# Mutational analysis of a nanobody designed against β-galactosidase

The target is a β-galactosidase from Pentapetalae, possibly a single domain of it: MQASGKVDKPLRPRAHLSCAPGQKITSIKFASFGTPEGVCGSFQQGSCHARHSYDAFEKNCVGQESCSVSVTPENFGGDPCRNVLKKLSVEAICS

The starting nanobody, numbered sequentially, is: QVQLVESGGGLVQPGGSLRLSCAASRSISSFYSMGWYRQAPGKERESVASHYRSGRTDYADSVKGRFTISRDNAKNTVYLQMNSLKPEDTAVYYCTTSTLGSSEYSWGQGTQVTVSS

All structures and binding outcomes here are computed, and none is measured.

## 1. Y52I and S102V

The first candidate combines Y52I with S102V, and its modeled binding is severely impaired. In the starting design, CDR2 residue Y52 lies against target D55 and hydrogen-bonds to it, while the backbone of CDR3 residue S102 bonds to target N60. The candidate cannot be placed reliably on the target, so crowding by the branched valine is only a possible cause.

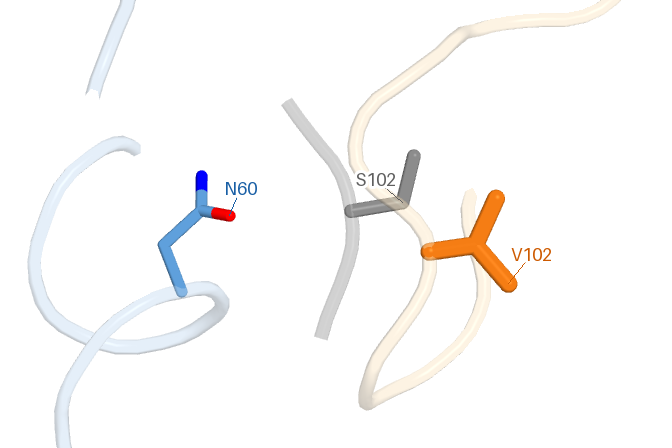
S102V overlaid on the starting pose near target N60, with the old side chain gray, the new one orange and the target blue. Here and below, any dashes link polar atoms that lie close in one sampled model; the discussion ignores those that don't recur across predictions.

## 2. L100Y and S103D

With L100Y and S103D installed, the nanobody is predicted to be a superior binder. S103 offers only a backbone hydrogen bond to target N60. D103 keeps it, adding a salt bridge to target R14 and hydrogen bonds to the backbone and side chain of target S70.

Y100 merely grazes target K59, against which the leucine packs, and binder Y105 loses its packing on target N75. The carboxylate is therefore the likelier source of the gain. This candidate becomes the incumbent, the design on which further mutations are made.

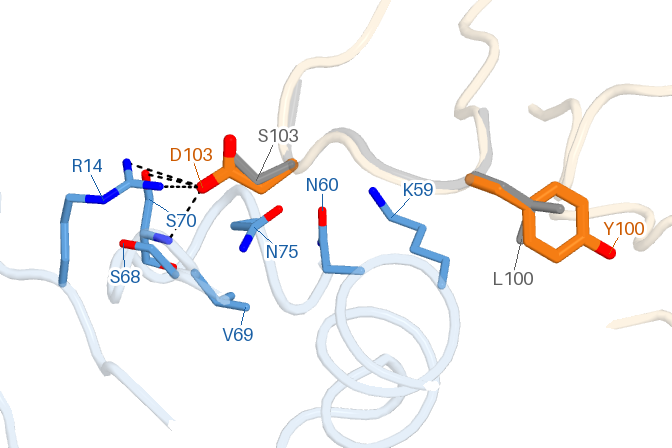
S103D and L100Y with target R14, K59, N60 and S70.

## 3. Y32E, D58Y, G101D and D103F

For Y32E, D58Y, G101D and D103F together, predicted affinity is heavily compromised. No dependable complex emerges, but the mutations remove the acidic partners of target R51 and R14. They also put a negative charge where binder Y32 contacts target D55 and E58, which could cause repulsion.

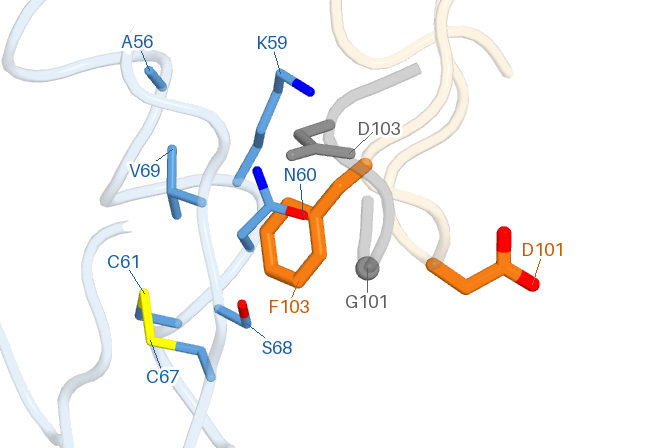
D103F and G101D overlaid on the incumbent's pose near target K59, N60 and V69.

## 4. S50Q, Y52L, Y59Q and T99A

The next candidate carries S50Q, Y52L, Y59Q and T99A, and is computed to bind more strongly than the incumbent. Whereas S50 scarcely reaches target H52, the longer Q50 packs against it and hydrogen-bonds to both H52 and target D55. This plausibly offsets the D55 contacts surrendered by Y52L.

Binder D58 loses its bond to target H52 and now lies near the like-charged D55, while binder S98 trades packing for a hydrogen bond with target K59. Binder positions 59 and 99 remain marginal. All four mutations are carried forward.

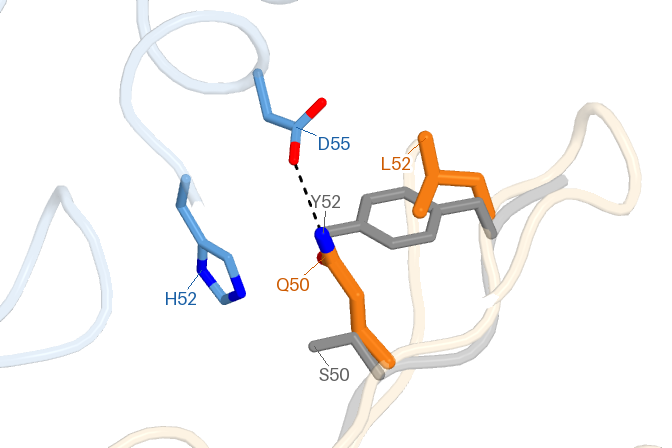
S50Q and Y52L with target H52 and D55.

## 5. L52Q, G101Y, S102T and D103E

With L52Q, G101Y, S102T and D103E, the nanobody is expected to bind far less tightly. In the incumbent, G101 and S102 hold target K59 and N60 through backbone hydrogen bonds, and D103 links target R14 and S70. Larger side chains may disturb this close approach, although the candidate yields no trustworthy structure to confirm it.

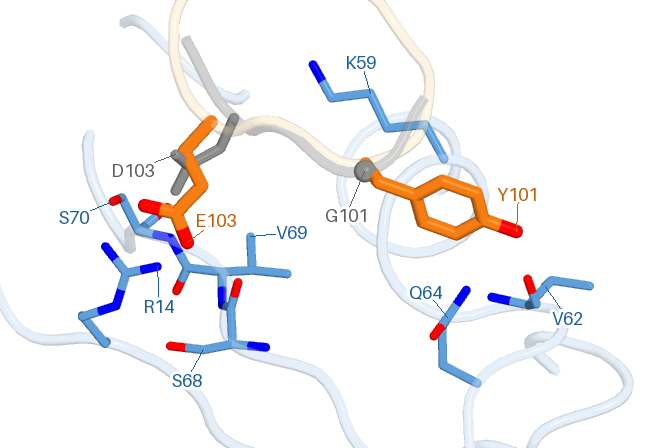
D103E and G101Y overlaid on the incumbent's pose near target R14, K59 and S70.

## 6. S102A and Y105M

When S102A and Y105M are tried, modeled binding rises. A102 retains the backbone bonds to target K59 and N60, which need no serine hydroxyl. M105 gives up the tyrosine's packing and hydrogen bond with target N75 and only brushes target E74. Binder S98 returns from hydrogen bonding to packing against K59. These contacts do not explain the improvement, but both mutations pass into the new incumbent.

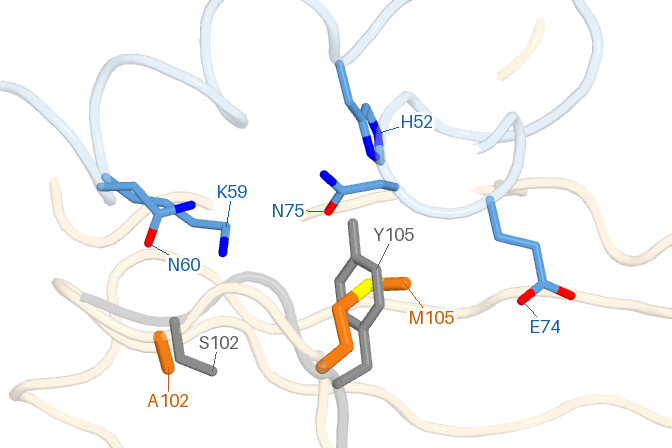
S102A and Y105M with target K59, N60, E74 and N75.

## 7. Q50N and G101Y

Modeled here are Q50N and G101Y, which appear to impair binding greatly and leave the binding mode unresolved. Asparagine may be too short to span target H52 and D55 as Q50 does. Equally, tyrosine may disfavor the conformation that lets G101 pair with the backbone of target K59.

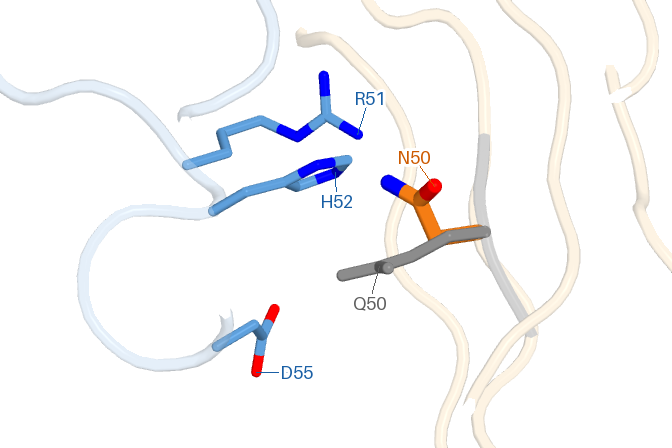
Q50N overlaid on the incumbent's pose near target R51, H52 and D55.

## 8. Q50S and A102S

With Q50S and A102S restoring two original serines, the prediction is a far inferior binder. S50 loses the glutamine's hydrogen bonds to target H52 and D55 and its packing on H52. S102 keeps its backbone bonds, but neighboring D103 loses the packing against target V69 and S70 that it has in the incumbent. Both sites may contribute.

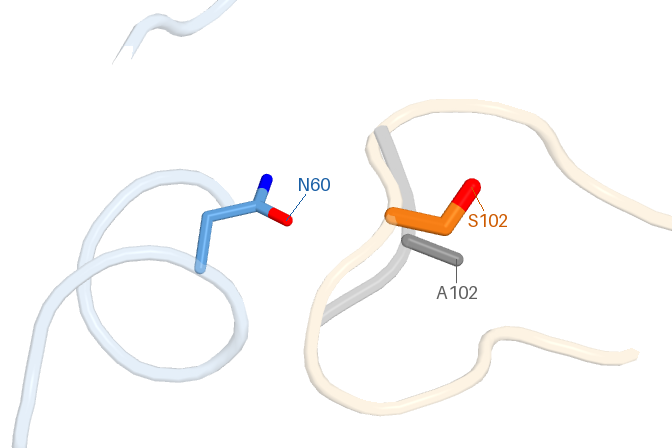
A102S beside target N60.

## 9. Y32N and A102W

Computed affinity for Y32N with A102W is sharply reduced, and no reliable pose is found. Asparagine is unlikely to replace the ring of Y32, which rests on target D55, E58 and K59. Tryptophan, meanwhile, may not fit where the backbone of A102 meets target K59 and N60.

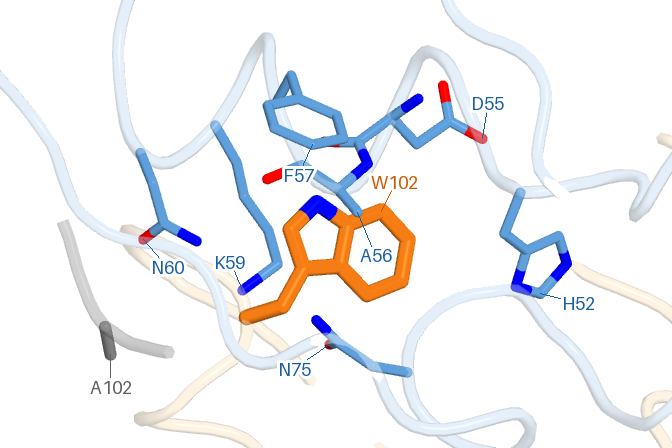
A102W overlaid on the incumbent's pose near target D55, A56, K59 and N60.

## 10. L52F and Y100T

A candidate bearing L52F and Y100T is predicted to bind much more weakly than the incumbent. In the incumbent, Y100 now packs against target K59, and L52 hardly contacts target D55. Threonine may cover the lysine poorly, or phenylalanine may crowd binder Q50. With the candidate's placement uncertain, neither explanation is established.

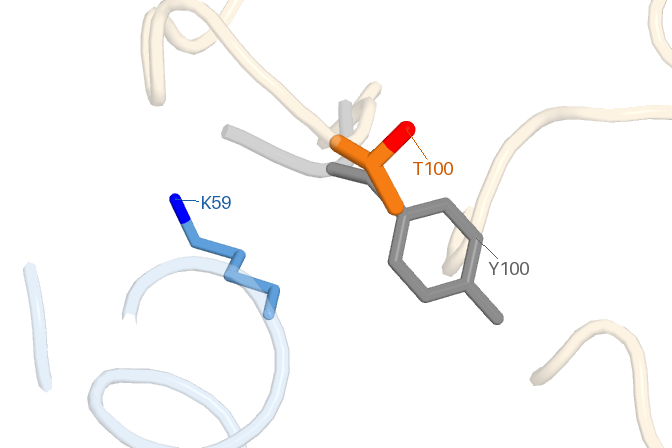
Y100T overlaid on the incumbent's pose beside target K59.

## 11. A99S and D103G

With A99S and D103G, the modeled nanobody binds far less tightly. Residue 99 stays peripheral, but G103 forfeits the aspartate's contacts with target R14, V69 and S70. Binder Y100 also loses its packing on target K59, and A102 its backbone bonds, suggesting that D103 anchors the surrounding loop.

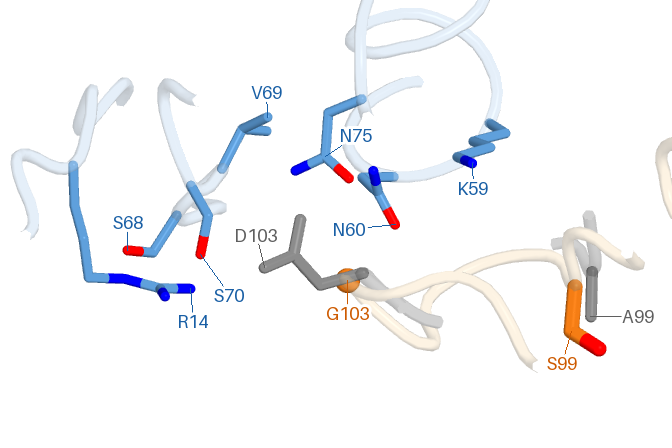
D103G and A99S with target R14, K59, N60 and S70.

## 12. Q50S and Q59Y

On introducing Q50S and Q59Y, predicted binding drops. S50 again loses the bonds to target H52 and D55, while either residue at binder position 59 only skims target R51. Binder D58 regains its bond to H52 and escapes the nearby charge of D55, apparently without compensating fully. Together with candidate 8, this points toward the value of Q50.

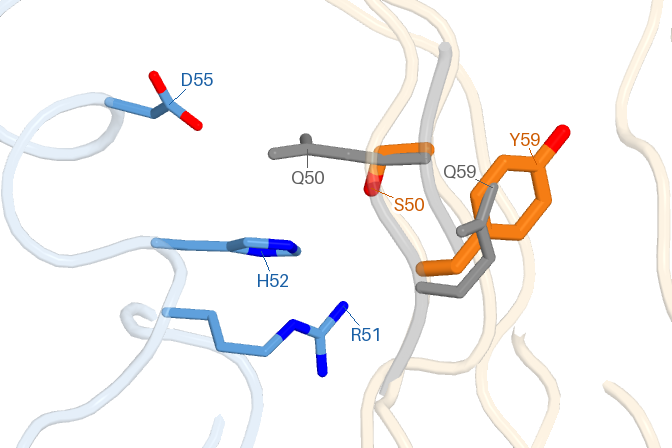
Q50S and Q59Y with target R51, H52 and D55.

## 13. Y32W and D103E

The model of Y32W with D103E indicates greatly impaired binding. W32 still packs against target E58 and K59 but lacks the tyrosine's hydrogen bonds to target D55 and E58. E103 keeps the salt bridge to target R14 yet loses target V69 and S70, and binder Y100 no longer packs on K59. Conserving aromaticity and charge thus seems insufficient.

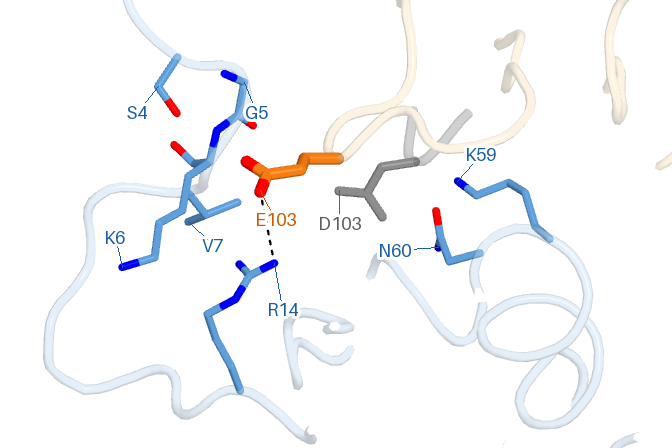
D103E with target R14, K59 and N60.

## 14. Y100F and G101L

With Y100F and G101L in place, a much poorer binder is expected, and no convincing complex forms. Phenylalanine preserves a ring that could lie against target K59. Suspicion therefore falls more on leucine, whose bulk may prevent the backbone pairing of binder residue 101 with that lysine.

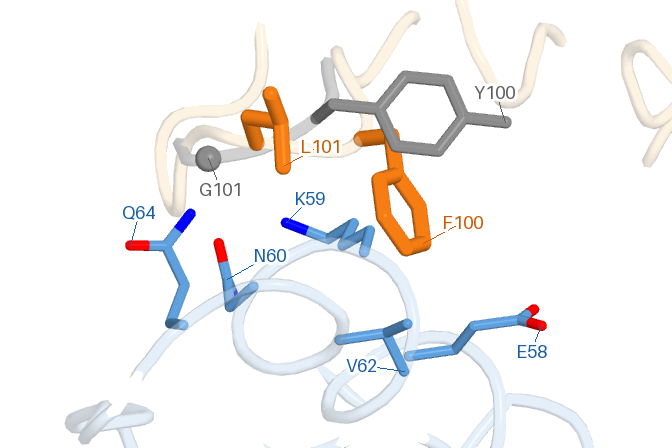
Y100F and G101L overlaid on the incumbent's pose near target K59, V62 and Q64.

## 15. D58E and A102L

For D58E with A102L, predicted affinity is severely compromised and the pose is indeterminate. Glutamate keeps the charge of D58 but may misalign its salt bridge to target R51. Leucine may push CDR3 away from target K59 and N60.

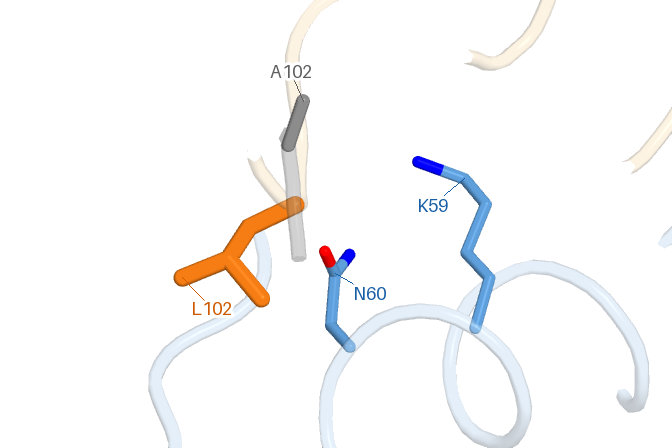
A102L overlaid on the incumbent's pose near target K59 and N60.

## 16. D58I and D103Q

Evaluated together, D58I and D103Q give far weaker computed binding than the incumbent. No credible arrangement is obtained, but neither neutral replacement can form a salt bridge. Losing the pairings with target R51 and R14 is a plausible cause.

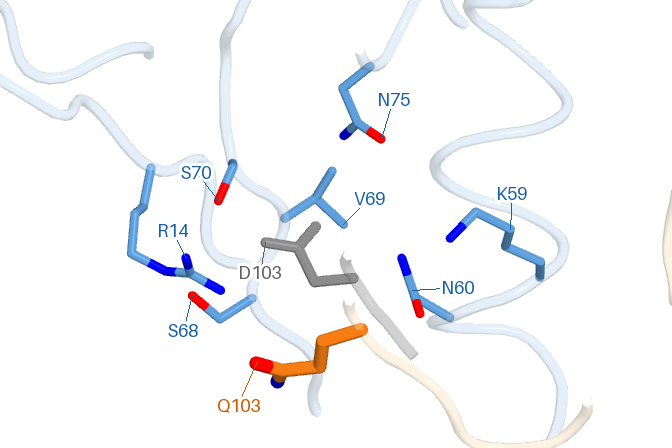
D103Q overlaid on the incumbent's pose near target R14, V69 and S70.

## The final design and the target's preferences

Candidate 6 is the best design overall and is predicted to bind far better than the starting nanobody. It carries S50Q, Y52L, Y59Q, T99A, L100Y, S102A, S103D and Y105M.

Its sequence is: QVQLVESGGGLVQPGGSLRLSCAASRSISSFYSMGWYRQAPGKERESVAQHLRSGRTDQADSVKGRFTISRDNAKNTVYLQMNSLKPEDTAVYYCTTSAYGADEMSWGQGTQVTVSS

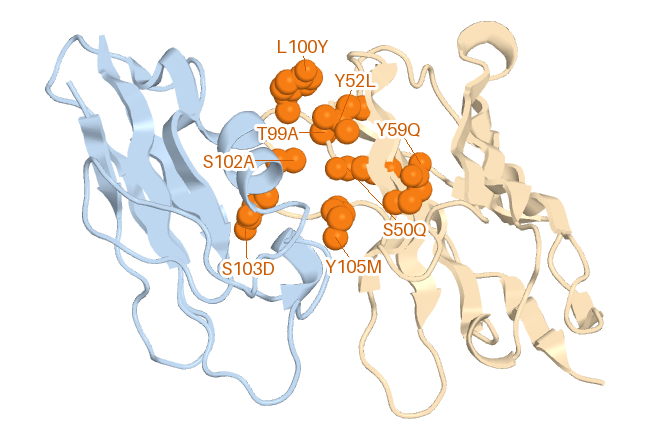
The final complex, with the target pale blue, the binder pale orange and the mutated side chains as orange spheres.

Because no mutation is tested alone, preferences at individual positions are inferences. In CDR3, the predictions favor aspartate at 103, whose charge and length suit target R14 and S70 together. They favor glycine at 101 and alanine at 102, where the backbone bonds to target K59 and N60, with Y100 and S98 packing against K59.

Elsewhere on the binder, they favor tyrosine at 32 for target D55, E58 and K59, and glutamine at 50 to reach target H52 and D55. Binder R56 and D58 complement the charges of target D55 and R51, respectively. The unvaried framework residues Y37, R45 and S47 together engage target R51, H52, E74 and G77.

The modeled results argue against adding bulk at binder positions 101 and 102, shortening Q50, replacing Y32, or altering the charge or length of D58 and D103.